# Tuning a minibinder against a YgiT-type zinc finger domain protein

The starting design is a 70-residue minibinder that lays two helices against a mostly helical patch of its target, a YgiT-type zinc finger domain protein from Bacillales. The target sequence may represent just one domain.

Target: MRKWCSCGSEMKIRLSTVIYSGRVEIDNVPIYSCPACNRNEVFPEVKPDLTGLIVKLGEKPPRQSFSFSEWSEWADLLLQAGMGGKEPDAREVERLVEERVNALLDQHLLAQSLGDVGWQEELRSRLSQITRRTPNT

Starting binder: SERRAIRRFYRIIARLYKRASPAQREALKRYVSLVMEAFASGELDPEGISEEELEEGFREGLEVAEARAQ

On the binder's first helix, Tyr10, Ile13 and Tyr17 line the target's surface from Asp106 past Leu110 and Leu114 to the loop residue Asp116. On its second, Lys29, Val32, Ser33 and Met36 meet the target's Asp116, Gln107, Arg126 and Ala103, respectively, while Glu37 lies near the target's Asp76.

All structures and binding changes here come from computation, not laboratory measurement. Every swap is made in the binder, and each mutant is compared with the baseline, the best design up to that point.

## Lys29 to Ser

What happens when this long, positive side chain on the second helix becomes short and neutral?

Result: The modelled interaction gets weaker. Lys29 forms a salt bridge with the target's Asp116 and rests against its Trp119. Serine keeps neither contact, only grazing target Ser113 and Leu114 in a changed pose. It probably lacks both the reach and the charge for this site.

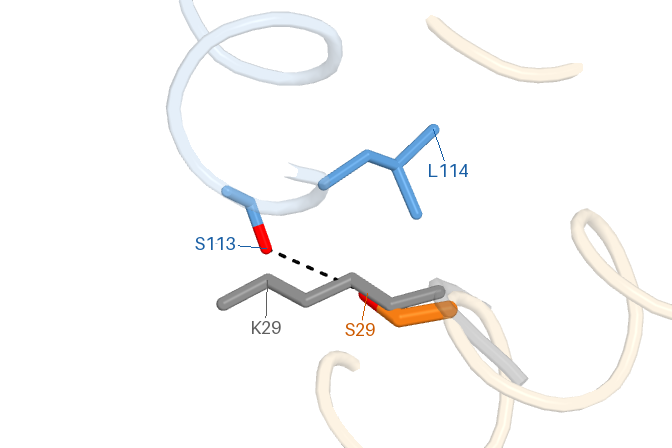
Lys29 to Ser near target Ser113 and Leu114, with the old binder laid onto the new pose (old side chain gray, new one orange, target residues blue). Only one of the repeated predictions is pictured each time, with dashes for its possible hydrogen bonds; only those that persist from model to model count as bonds in the text.

## Lys29 to Gln and Arg30 to Met

Can two neighboring positive residues give way to neutral ones of moderate length?

Result: This mutant underperforms in silico. No reliable pose emerges. Glutamine cannot reproduce the Lys29 salt bridge to target Asp116, while Arg30 has only a glancing contact with target Glu122 to lose. The two effects cannot be separated here.

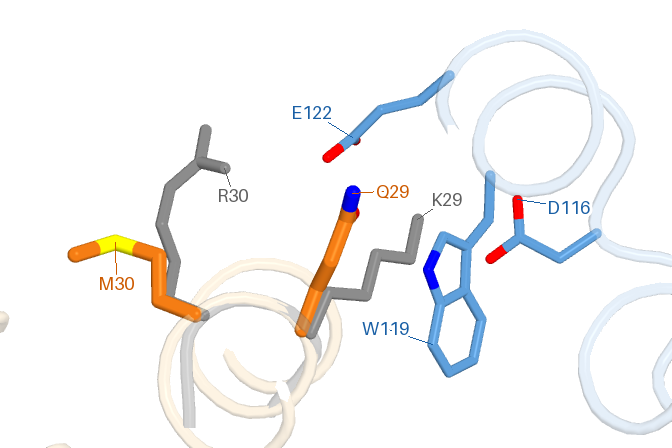
Lys29 to Gln and Arg30 to Met, overlaid on the earlier pose with target Asp116, Trp119 and Glu122.

## Val32 to Glu

How does an acid fare in place of a small hydrophobic residue on the second helix?

Result: Predicted binding is sharply reduced. Val32 sits against the target's Gln107, near its Leu110 and Trp119, but the mutant cannot be placed with confidence. A plausible reason is the cost of stripping water from a negative charge in these largely nonpolar surroundings.

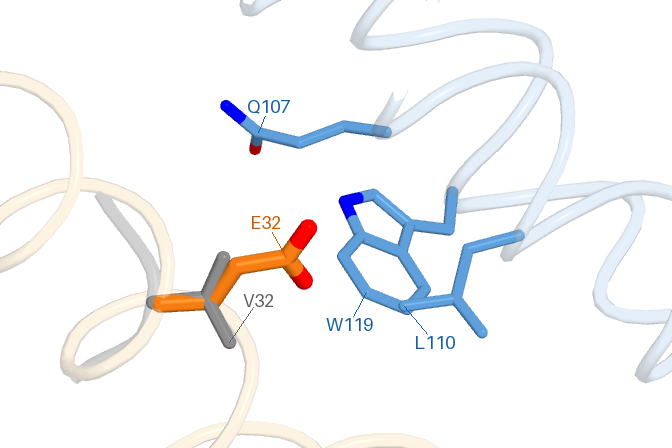
Val32 to Glu, overlaid on the earlier pose with target Gln107, Leu110 and Trp119.

## Lys18 to Arg

Does exchanging one positive residue for another on the first helix matter?

Result: Predicted binding is essentially unchanged. Lys18 merely brushes the target's Leu114, and arginine finds no lasting partner, suggesting a peripheral position. Binder Val32 picks up a contact with target Trp119, without evident benefit. The starting design remains the baseline.

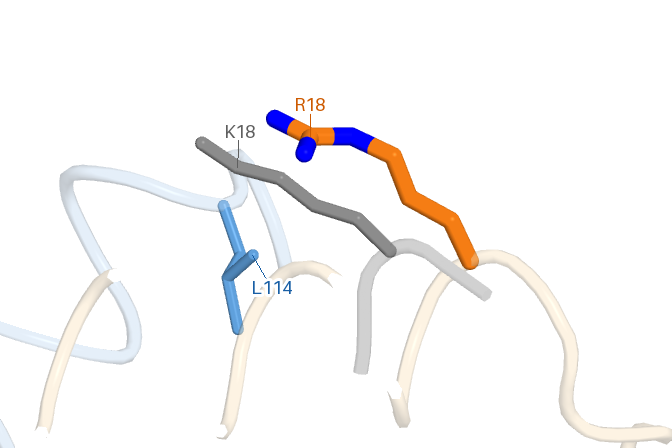
Lys18 to Arg beside target Leu114.

## Glu2 to Tyr and Glu37 to Gln

What follows from removing one negative charge from each helix?

Result: The pair is favored by the calculation. Glu37 holds its charge close to the target's Asp76, also negative. Gln37 instead hydrogen-bonds to target Asp76 and Gln80 and leans on the latter. Position 2 makes no stable target contact before or after. Relief of repulsion is a reasonable explanation, though neither swap is tested alone. Both enter the baseline.

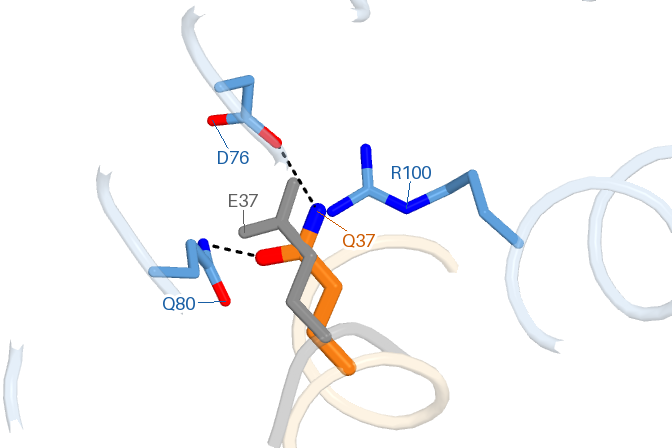
Glu37 to Gln with target Asp76, Gln80 and Arg100.

## Val32 to Ser and Gln37 to Ile

What if one position on the second helix turns polar while another turns hydrophobic?

Result: The modelled interaction gets much weaker. Ser32 gives up valine's contact with target Gln107 and only skims Trp119. Ile37 lies against target Arg100, but its side chain cannot hydrogen-bond to Asp76 or Gln80. Either loss, or both, could be responsible.

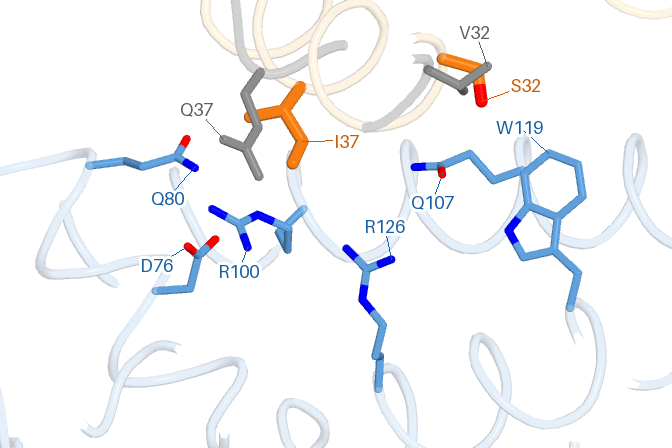
Val32 to Ser and Gln37 to Ile with target Asp76, Gln80, Arg100, Gln107, Trp119 and Arg126.

## Val32 to His

How does a polar ring compare with valine?

Result: The calculation rates the two about equally. The binder adopts another pose, however, with His32 against the target's Leu114 and Asp116, hydrogen-bonding to the latter. The tie therefore says little about whether histidine fits valine's place beside target Gln107. The baseline keeps Val32.

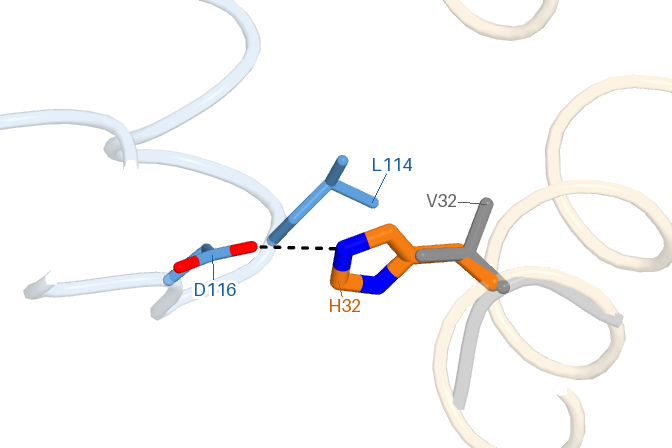
Val32 to His near target Leu114 and Asp116, with the old binder laid onto the new pose.

## Ala14 to Leu and Tyr17 to Arg

What comes of adding bulk and a positive charge to the first helix?

Result: The combination is strongly disfavored by the calculation, which finds no dependable pose. In the baseline, Ala14 lightly touches target Leu110 and Leu114, while Tyr17 lies against Leu114 and Asp116 and hydrogen-bonds to that aspartate. Crowding by leucine or loss of the tyrosine could explain the drop.

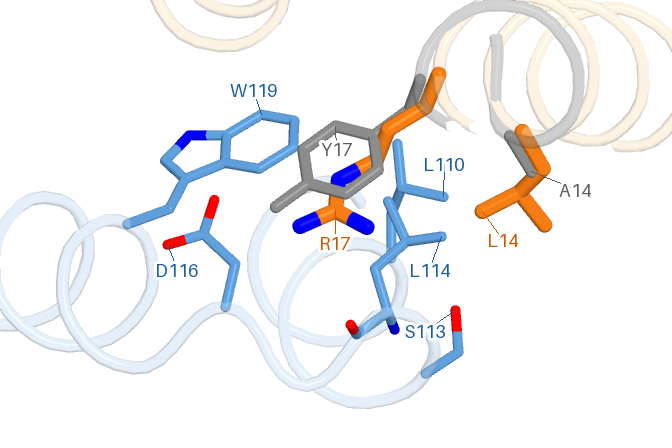
Ala14 to Leu and Tyr17 to Arg, overlaid on the earlier pose with target Leu110, Ser113, Leu114, Asp116 and Trp119.

## Ser33 to Asp

What does a short acid do at this point on the second helix?

Result: The swap is predicted to boost binding. In the current baseline, Ser33 makes only faint contact with the target's Arg126, whereas Asp33 forms a salt bridge with it. Binder Arg30 also gains a salt bridge to target Glu122, although binder Gln37 loses its hydrogen bond to Gln80. The new charge pairs seem to outweigh that loss, and Asp33 is carried forward.

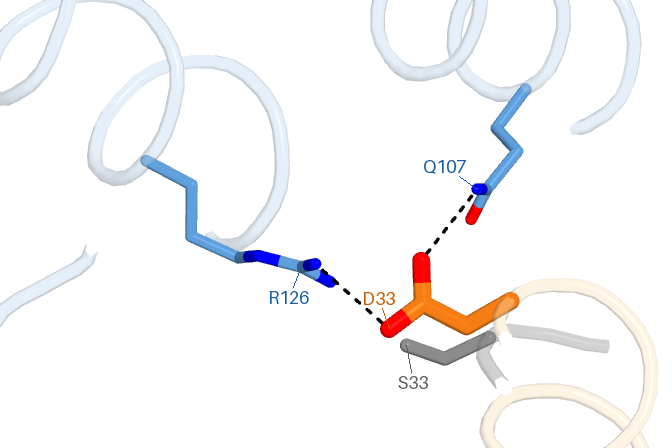
Ser33 to Asp with target Gln107 and Arg126.

## Asp33 to Gln

How does a neutral amide compare at the same position?

Result: Predicted binding is reduced. Gln33 still reaches the target's Arg126, lying along it and making a hydrogen bond, but the salt bridge is gone. With both serine and glutamine behind aspartate, negative charge appears to be what counts. Asp33 stays.

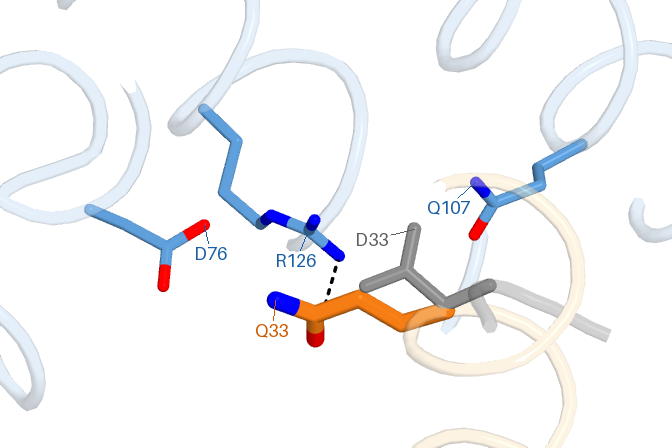
Asp33 to Gln with target Asp76, Gln107 and Arg126.

## Tyr17 to Val

Can a small branched side chain stand in for this aromatic one?

Result: The mutant underperforms badly in silico, and its placement is uncertain. Valine has no hydroxyl to offer the target's Asp116 and much less surface to cover Leu114. This swap alone cannot tell which matters more.

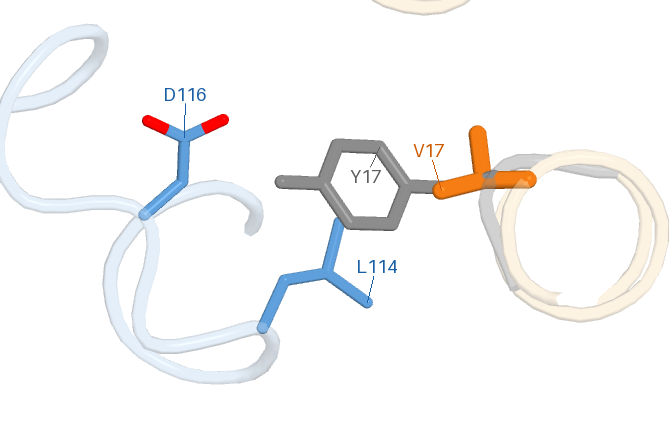
Tyr17 to Val, overlaid on the earlier pose with target Leu114 and Asp116.

## Tyr17 to Phe

What if the ring stays and only the hydroxyl goes?

Result: Predicted binding falls steeply. Again there is no trustworthy pose. Phenylalanine could in principle still cover the target's Leu114, so the comparison points to the hydroxyl's hydrogen bond with target Asp116 as an important part of tyrosine's role.

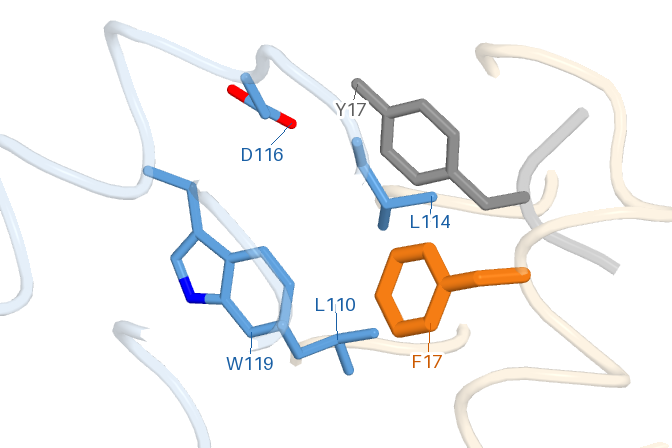
Tyr17 to Phe with target Leu110, Leu114, Asp116 and Trp119.

## Lys29 to Gln

How does this swap behave by itself, with Arg30 in place?

Result: It is predicted to diminish binding greatly. The binder shifts to a different pose, with Gln29 against the target's Leu114 and without lysine's contacts to Asp116 and Trp119. As with serine, a polar but uncharged side chain seems insufficient.

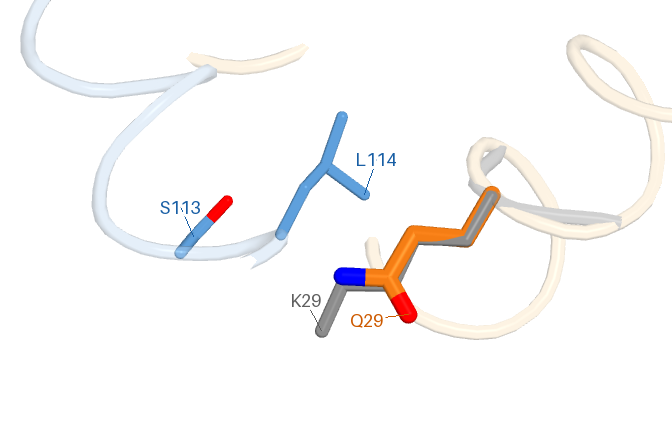
Lys29 to Gln near target Ser113 and Leu114, with the old binder laid onto the new pose.

## Tyr17 to Arg

What does arginine do here when Ala14 is left alone?

Result: The modelled interaction gets far weaker. Arg17 does touch the target's Leu114 and form a salt bridge with Asp116. However, binder Lys29 switches from Asp116 to target Glu122, binder Arg30 loses its bridge to Glu122, and binder Glu26 ends up near that same acid. Binder Tyr10 also trades its packing against target Asp106 for a hydrogen bond to that residue's backbone. The new salt bridge apparently comes at the expense of a better network.

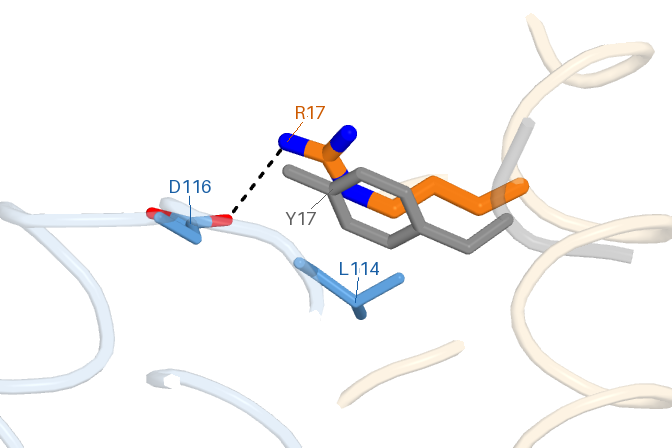
Tyr17 to Arg with target Leu114 and Asp116.

## Lys29 to Leu

Can a purely hydrophobic side chain do this lysine's job?

Result: The calculation strongly disfavors leucine and settles on no reliable pose. Leucine might suit the target's Trp119, but it offers nothing to Asp116. Every replacement tried at position 29 removes the positive charge and lowers predicted binding, which suggests that the salt bridge is central.

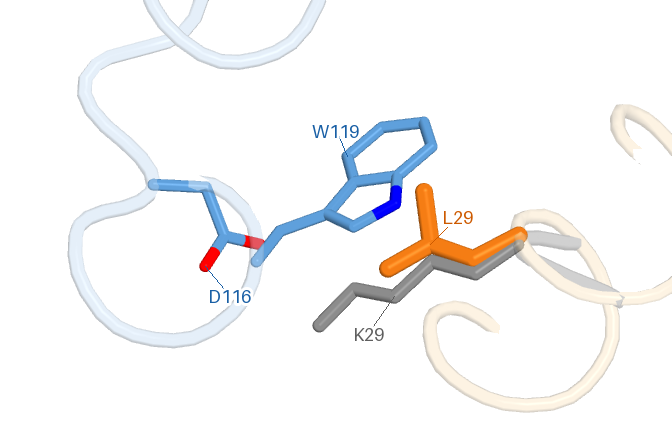
Lys29 to Leu, overlaid on the earlier pose with target Asp116 and Trp119.

## Tyr10 to Asn

What happens when this large ring on the first helix becomes a small amide?

Result: The mutant outperforms the baseline by a wide margin in silico. Tyr10 touches the target's Asp106 and Leu110, and Asn10 keeps only Leu110. Other binder residues gain contacts: Ile6 with target Asp106, Val32 with Trp119, and Asp33 with Gln107. The smaller side chain may let both helices settle more snugly, though the contacts do not prove it. Asn10 is kept.

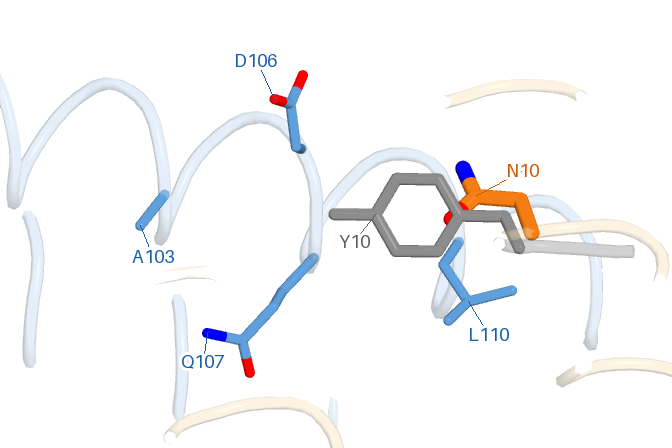
Tyr10 to Asn with target Ala103, Asp106, Gln107 and Leu110.

## What this target wants from a binder

The best design overall combines Glu2 to Tyr, Tyr10 to Asn, Ser33 to Asp and Glu37 to Gln. Its predicted binding is much improved over the start, and its interface is modelled with confidence.

Final binder: SYRRAIRRFNRIIARLYKRASPAQREALKRYVDLVMQAFASGELDPEGISEEELEEGFREGLEVAEARAQ

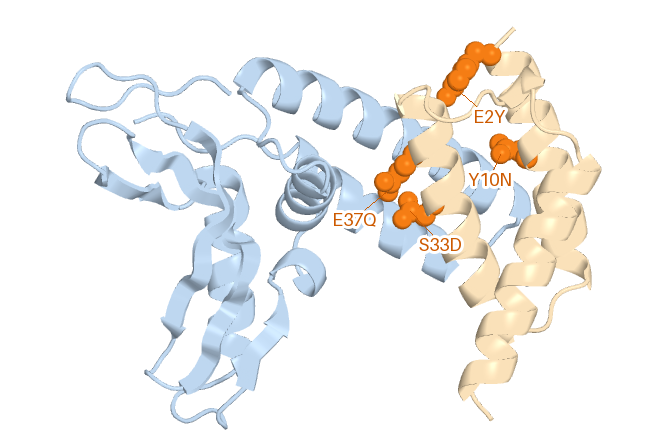
The whole final complex, with the target pale blue, the binder pale orange and the side chains that differ from the start as orange spheres.

The predictions favor two binder residues converging on the target's Asp116: Tyr17, with a hydroxyl to bond to it and a ring to cover Leu114, and Lys29, with a positive charge and a long chain against Trp119. They also favor an acid at position 33, facing target Arg126, and the compact asparagine over tyrosine at position 10, beside target Leu110.

Valine suits position 32, between target Gln107 and Trp119, with histidine matching it only in another pose. Neutral glutamine looks preferable at position 37, although that evidence comes from paired swaps and it ends up against target Arg100.

Supporting contacts, none tested by a single swap, include salt bridges from binder Arg3 and Arg30 to target Asp106 and Glu122, though Arg30 also sits near the like-charged Arg126. Binder Ile6, Ile13, Met36 and Ala40 add nonpolar packing along the target from Glu99 to Leu110.

The calculations argue against replacing Tyr17, even with phenylalanine, against neutralizing position 29 or 33, and against an acid at position 32. They also caution against adding a salt bridge that displaces existing ones.